# Redesigning an antibody against a DUF3718 protein

The target is a DUF3718 domain-containing protein from Pseudidiomarina.

Target sequence: MLKIVSYGLATAMVVSMLTLPANAAPVQYRFASEDIALVFCAYVRDNDTTRLQNKMRELRIRMRDVYTSIRCNGASLVQFALKTDSQDVGSFIVRSVTLKDLREAGDFEWASSEGYTNTAIGQALKERIAAKN

Starting antibody Fv, numbered sequentially along each chain: VH: EVQLVQSGAEVKKPGSSVKVSCKASGGTSRGYEISWVRQAPGQGLEWMGGIFFRSGWANYAQKFQGRVTITADESTSTAYMELSSLRSEDTAVYYCARIFVFGGRSFDSWGQGTLVTVSS VL: NFMLTQPHSVSESPGKTVTISCTRSSGSISIDAVYWYQQRPGSAPTTVIYRDDKRPSGVPDRFSGSIDSSSNSASLTISGLKTEDEADYYCQSYDVSTNRVVFGGGTKLTVL

A model of the two together, with the target as the first chain:
């Protein structure tokens, strides 16, 4: 526990907030509420593409707006879908986010190294690579 | 459409281990999770852990961490639960169950139960 | 990390409607889907409601499930109550933050 540096200071870390360009605030931060992230994780675990899409519509967001900010027990949404064998929702997510986001999450390497190439998600990932070429 | 069939009742001595099997048949055997849930006489349902067949990813209730091992053989569509260091309070009916349901068609998602009796 | 609390017992007369509550202790009931199981004496449980409000094929339409966000609870409602509905009923959800399953304590339904 830092005392001082502490709270004025924990809030002095807040000095950085005063300098942040408002127009640069990540969309992910606006939707980084723990409850919303957990809702998306739950829908992925349930392979419930319909509820996921309805929630995105309700919140007026795209998966690419939140993908990098959501972790399900440390895993990306695509990795979590692979671990839970949620092939429908995972394939939807792969097609709905940017190639850059999939790469930065390490989703391609993770799916390959863990042996998921013969899954619908694995095929969707392969299609993303092929489309680039 | 998936039917879960478990191995038969067992009588065990304290300190030993038991391994119960759960074979999935009918319908599709892919894309599902199997949980193990036990019920002591006159008590409620107690989740022990579960496994996703394809990934082999197992999760355990904290109470059983270190004593229970759950595995799956996708090629035979069979899950296994092994409970070690048995005590008399482990006497229960052990169920396998598919407690997350995909697709929305009719399921019976519970095995018939396996009675494990721990006595000297 | 959360608990699901059910009444220990409920009773009602044939032909009437009964509602069994399932209250989540922390976090929103709407985060993780709720399931309901019926267990008759000496039998394995069977699923009567999955994903909050859906019925498996073969379950009578007098069984219904609902979610109430304001009380942070789920409910199983059985209308047109029959003596064959006498059983123990369990709600269940999944704690996605820890990847663990949570069962309610169960409710004994008596049909008088």
């Amino acid at each position: 526990m830092l005392k001082i540096v502490s709270y004025g200071l924990a809030t002095a870390m807040v000095v950085s907030m005063l300098t942040l360009p408002a127009n640069a605030a990540p969309v992910q931060y606006r939707f980084a509420s723990e409850d919303i992230a957990l809702v998306f994780c739950a829908y992925v675990r349930d392979n419930d593409t319909t509820r996921l899409q309805n929630k995105m519509r309700e919140l007026r967001i795209r998966m690419r707006d939140v993908y990098t900010s959501i972790r399900c027990n440390g895993a990306s949404l695509v990795q979590f879908a692979l671990k839970t064998d949620s092939q429908d929702v995972g394939s939807f997510i792969v097609r709905s986010v940017t190639l850059k986001d999939l790469r930065e999450a390490g989703d391609f390497e993770w799916a390959s190294s863990e042996g998921y190439t013969n899954t619908a998600i694995g095929q969707a990932l392969k299609e993303r690579i092929a489309a680039k070429n | 459409e998936v039917q879960l069939v478990q191995s038969g009742a067992e009588v065990k001595k304290p300190g030993s281990s038991v391994k119960v099997s759960c074979k999935a048949s009918g319908g599709t055997s892919r894309g599902y999770e199997i949980s193990w849930v036990r019920q002591a006489p006159g008590q409620g349902l107690e989740w022990m852990g579960g496994i996703f067949f394809r990934s082999g990813w197992a999760n355990y209730a904290q109470k059983f961490q270190g004593r229970v091992t759950i595995t799956a053989d996708e090629s035979t569509s069979t899950a296994y639960m092994e409970l070690s260091s048995l005590r008399s309070e482990d006497t229960a009916v052990y169920y396998c169950a598919r407690i997350f349901v995909f697709g929305g068609r009719s399921f019976d998602s519970w095995g018939q139960g396996t009675l494990v009796t721990v006595s000297s | 990390n959360f608990m699901l609390t059910q009444p220990h017992s409920v009773s009602e007369s044939p032909g009437k409607t009964v509602t069994i509550s399932c209250t989540r202790s922390s976090g929103s009931i709407s985060i993780d889907a709720v399931y309901w199981y019926q267990q008759r004496p000496g039998s394995a449980p069977t699923t009567v409601i999955y994903r909050d409000d859906k019925r498996p094929s073969g379950v009578p339409d007098r069984f219904s499930g609902s979610i109430d966000s304001s009380s942070n609870s789920a409910s199983l409602t059985i209308s047109g109550l029959k003596t064959e509905d006498e059983a123990d009923y369990y709600c269940q959800s999944y704690d996605v933050s820890t990847n663990r399953v949570v069962f309610g304590g169960g409710t004994k339904l008596t049909v008088l």

Every structure and binding outcome here is a computed prediction rather than a measurement.

1. Light-chain R51T, in CDR-L2, is predicted to be beneficial. The original arginine forms a salt bridge with target D48 and a backbone hydrogen bond to the target's own R51. Threonine gives up the salt bridge and rests against that target arginine. Removing a positive charge from beside another may be worth more than the lost ion pair. This candidate becomes the baseline.

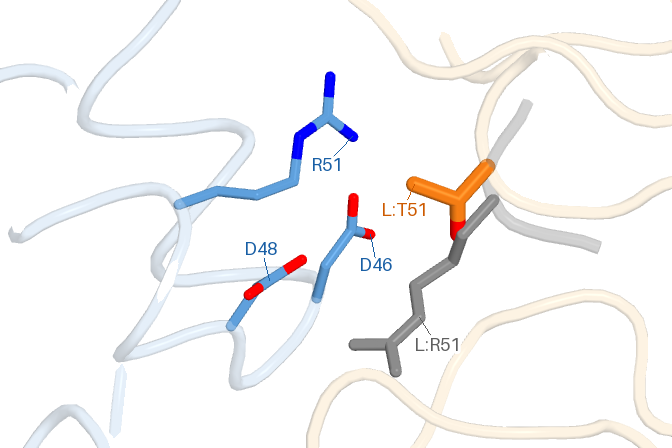
Light-chain R51T, with the old side chain in gray, the new one in orange, and target D46, D48 and R51 in blue. Throughout, dashed lines are the polar contacts of just the one model drawn; the discussion ignores those that don't recur across predictions.

2. Heavy-chain V101K, in CDR-H3, is predicted to be helpful. Valine only grazes target D46, whereas lysine lies against it and hydrogen-bonds to target S86 and the backbone of target T84. A long side chain ending in an amine probably suits this acidic, oxygen-rich patch better than a short, greasy one. Light-chain K54 also ends up near the like-charged target R51, apparently a tolerable cost. The swap joins R51T in the baseline.

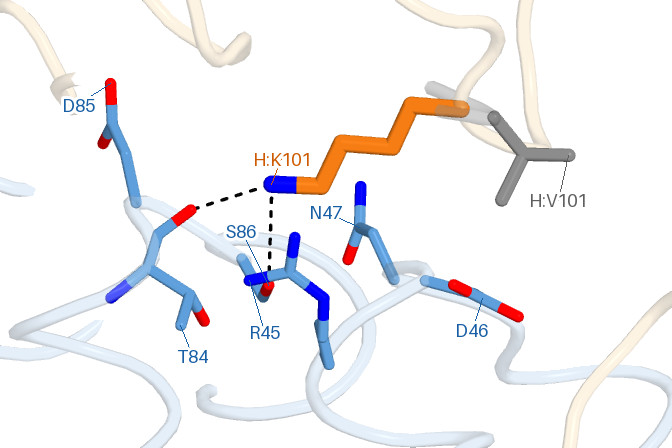
Heavy-chain V101K with target R45, D46, N47, T84, D85 and S86.

3. Light-chain N99D, in CDR-L3, is predicted to be strongly deleterious. In the baseline, asparagine hydrogen-bonds to target R45, but with aspartate the antibody cannot be placed reliably on the target. An acid beside an arginine sounds attractive, yet R45 already pairs with heavy-chain E33, so the site may prefer a neutral amide to a second negative charge. Asparagine stays.

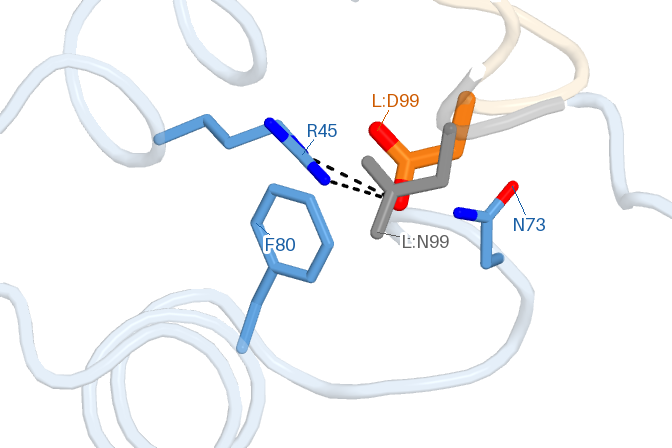
Light-chain N99D with target R45, N73 and F80.

4. The charge reversal light-chain R100E, in CDR-L3, is predicted to be very harmful. Neither residue holds a steady contact with the target, but the antibody shifts position. Heavy-chain R54 and G104 gain hydrogen bonds to the backbones of target G115 and D46, respectively, and heavy-chain K101 meets target N47. Meanwhile, light-chain I31 loses its hold on target D35 and L38, and light-chain K54 moves away from target R51. The arginine may act indirectly, perhaps by supporting the arrangement of the loops, and it is retained.

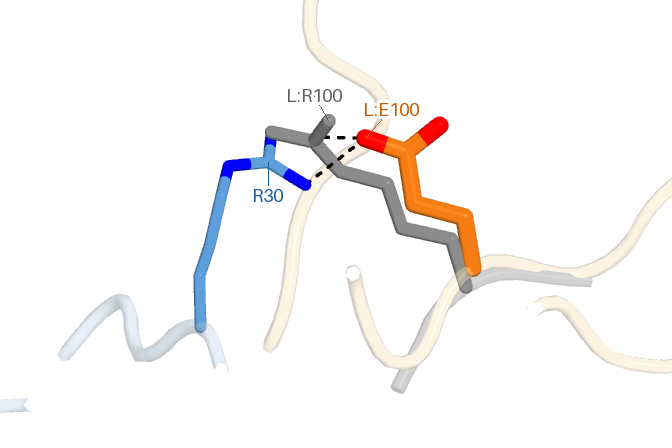
Light-chain R100E with target R30, the old binder laid onto the new pose.

5. For heavy-chain A58T, in CDR-H2, the predicted effect is deleterious. Neither alanine nor threonine consistently touches the target, so the contacts do not explain the result. The swap is dropped.

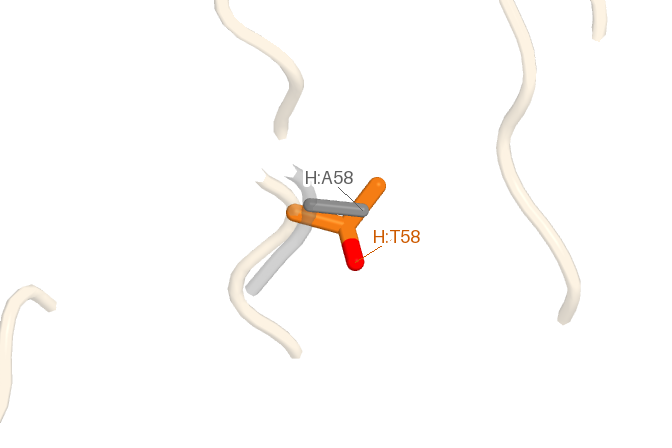
Heavy-chain A58T, with no target residue close enough to be drawn.

6. Heavy-chain F102I, in CDR-H3, is predicted to be neutral. Phenylalanine just brushes target N47, and isoleucine makes similarly faint contact with target D88. The aromatic ring seems to add little that another hydrophobic side chain cannot supply. With no clear gain, the baseline keeps phenylalanine.

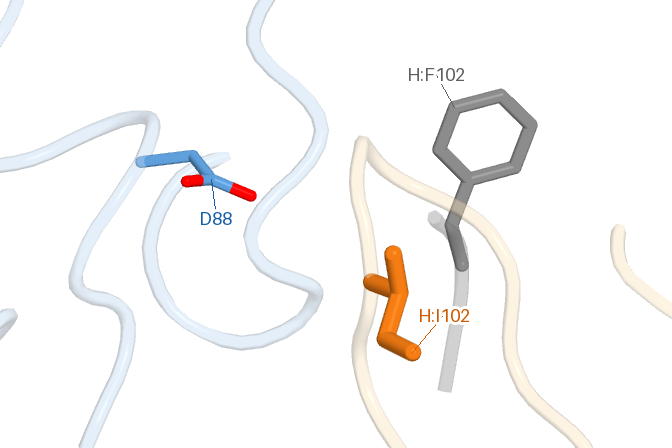
Heavy-chain F102I with target D88, the old binder laid onto the new pose.

7. The candidate carrying heavy-chain F52Q, in CDR-H2, gets a strongly deleterious prediction. Phenylalanine presses against target T84, at the end of a helix, and with glutamine no convincing complex emerges. A flat ring can cover threonine's methyl group, a job that a flexible, polar amide probably does poorly. The baseline is unchanged.

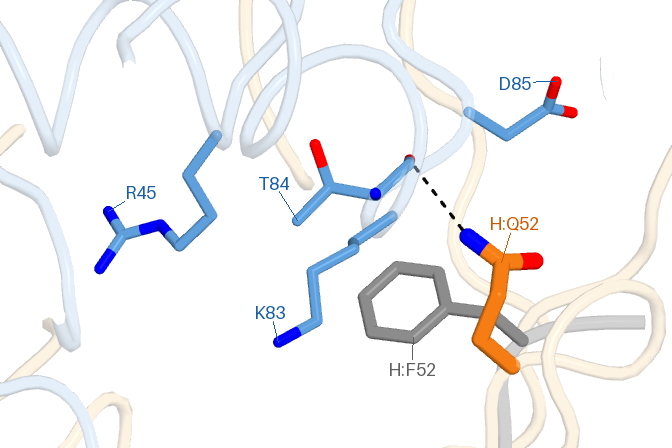
Heavy-chain F52Q with target R45, K83, T84 and D85.

8. In CDR-H1, heavy-chain R30S is predicted to be harmless, though no improvement. Arginine and serine both merely skim target D85. Despite their opposite charges, the arginine and that aspartate form no salt bridge, which may be why shortening the side chain costs so little. The swap is not carried forward.

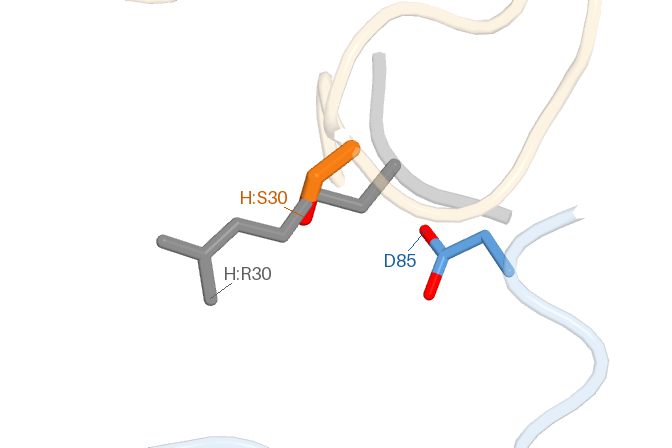
Heavy-chain R30S with target D85.

9. Light-chain S28K, in CDR-L1, is predicted to be harmful. Serine hardly reaches target D35, while lysine settles against it and forms a salt bridge. At the same time, light-chain I31 loses its contact with D35. Exposed salt bridges often yield little because water competes for both charges, and this one may not repay the packing that is lost. Serine remains.

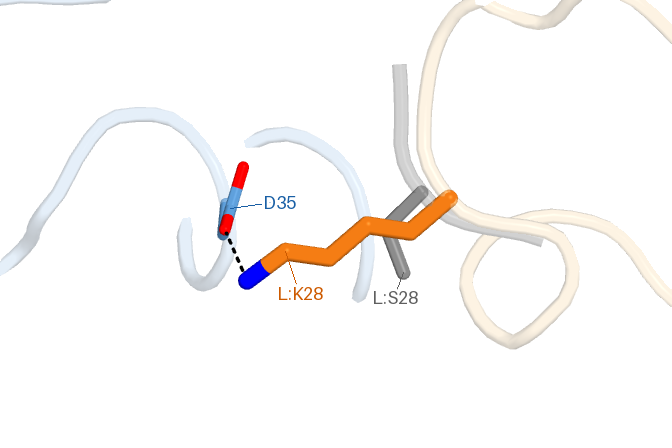
Light-chain S28K with target D35.

10. Heavy-chain F52E is predicted to be severely deleterious. The CDR-H2 ring that lies on target T84 is replaced by an acid, and the candidate has no dependable binding position. Repulsion from nearby target D85 could contribute, but neutral glutamine also fares badly, so loss of the hydrophobic ring is the simpler reading. The baseline keeps phenylalanine.

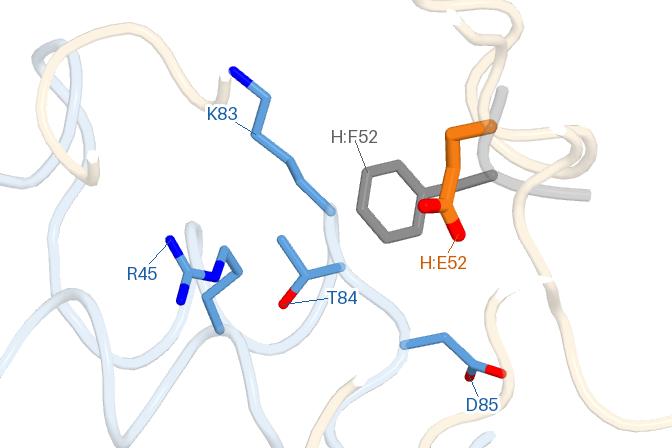
Heavy-chain F52E with target R45, K83, T84 and D85.

11. In CDR-L3, light-chain N99Y is predicted to be highly harmful. Tyrosine trades the hydrogen bond to target R45 for one to the backbone of target N73, and leans on target N73 and F80. Nearby, light-chain V96 loses contact with target R45 and F80. Farther off, heavy-chain K101 picks up target N47, and light-chain K54 parts from target R51. The bulky ring seems to win its contacts at the expense of more useful ones around R45, and the candidate is set aside.

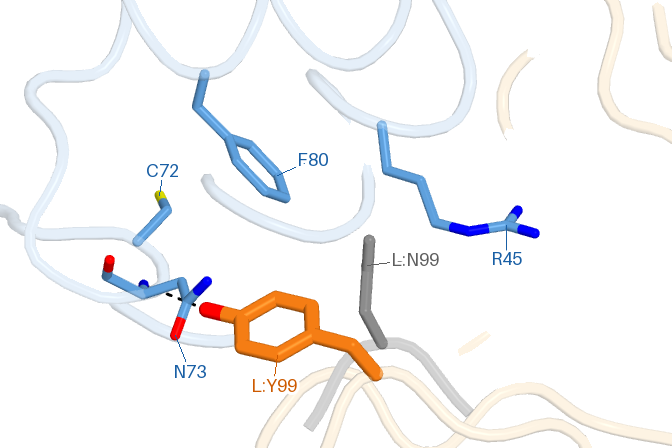
Light-chain N99Y with target R45, C72, N73 and F80.

12. Heavy-chain E33W, in CDR-H1, is predicted to be deleterious by a wide margin. Glutamate makes a salt bridge with target R45, while the tryptophan candidate yields no trustworthy docked structure. The swap both removes the charge and adds considerable bulk, and either could be responsible. Glutamate stays.

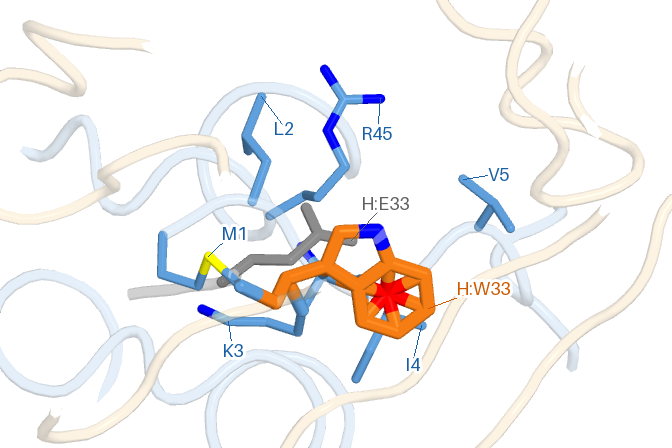
Heavy-chain E33W with target M1, L2, K3, I4, V5 and R45.

13. Light-chain N99T is predicted to be harmful. Threonine makes only glancing contact with target R45, N73 and F80, and asparagine's hydrogen bond to R45 is gone. A new bond from heavy-chain R54 to the backbone of target N118 does not appear to compensate. The penalty is milder than with aspartate or tyrosine, suggesting that this CDR-L3 site prefers a compact, neutral residue, ideally with asparagine's reach. The baseline stands.

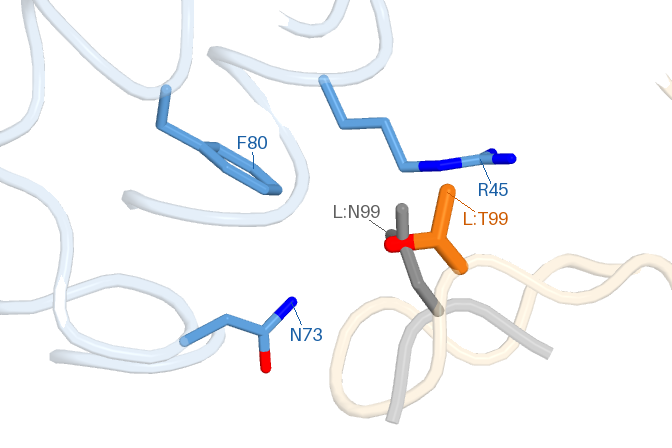
Light-chain N99T with target R45, N73 and F80.

14. Light-chain Y35N, in CDR-L1, is predicted to be strongly deleterious. Tyrosine has only marginal contact with target D46, yet with asparagine the antibody's placement becomes uncertain. So faint a contact does not explain so large an effect, although the ring may help brace the neighboring loops. Tyrosine is kept.

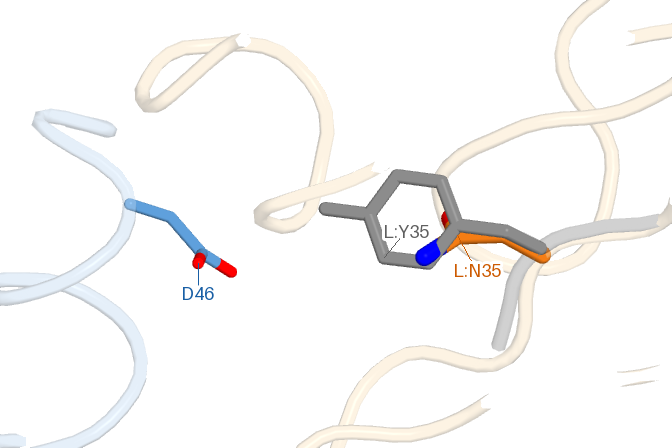
Light-chain Y35N with target D46, the variant laid onto the earlier design's pose.

The best design overall is the second candidate, which combines light-chain R51T with heavy-chain V101K. Together, the swaps are predicted to be strongly beneficial relative to the starting antibody, though confidence in the modelled interface is only moderate.

Final sequence: VH: EVQLVQSGAEVKKPGSSVKVSCKASGGTSRGYEISWVRQAPGQGLEWMGGIFFRSGWANYAQKFQGRVTITADESTSTAYMELSSLRSEDTAVYYCARIFKFGGRSFDSWGQGTLVTVSS VL: NFMLTQPHSVSESPGKTVTISCTRSSGSISIDAVYWYQQRPGSAPTTVIYTDDKRPSGVPDRFSGSIDSSSNSASLTISGLKTEDEADYYCQSYDVSTNRVVFGGGTKLTVL

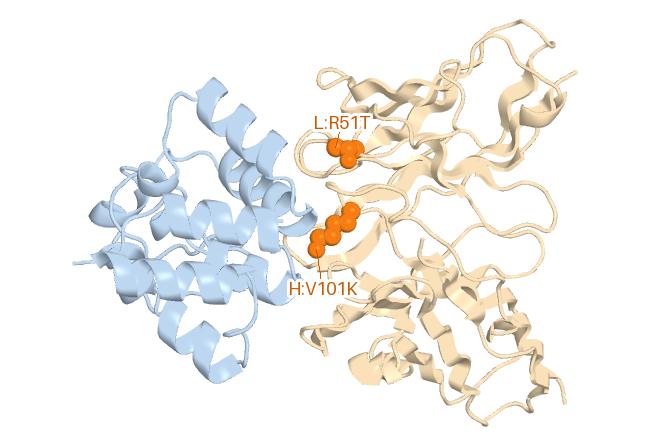
The whole final complex, with the target in pale blue, the antibody in pale orange, and light-chain R51T and heavy-chain V101K as orange spheres.

Against this target, the predictions favor a closely fitted set of partners around target R45: an acid at heavy-chain 33 for the salt bridge, a neutral amide at light-chain 99 for the hydrogen bond, and packing from light-chain Y94 and V96. Hydrophobic side chains cover the target's helical surfaces. Light-chain I31 meets target D35, L38 and V39, and light-chain V96 also meets target L38, C41, A42 and F80. Heavy-chain W57 spans target F80, K83 and T84, while heavy-chain F52 sits on T84. Of these packing residues only F52 is tested, and its ring is strongly preferred to an amide or an acid.

In the polar patches, the predictions favor a long hydrogen-bond donor, lysine, at heavy-chain 101, where it reaches target D46, T84 and S86. Heavy-chain G31 and S55 add hydrogen bonds nearby, to target D85 and K83. Facing target R51, the preference is for a small, uncharged residue at light-chain 51, next to the salt bridge made by light-chain D52.

Heavy-chain 30 and 102 tolerate the swaps tried, but having little target contact does not make a position free to change: light-chain Y35, light-chain R100 and heavy-chain A58 are all favored over their replacements. The predictions also argue against adding a contact that displaces a neighbor's packing, as lysine at light-chain 28 and tyrosine at light-chain 99 appear to do.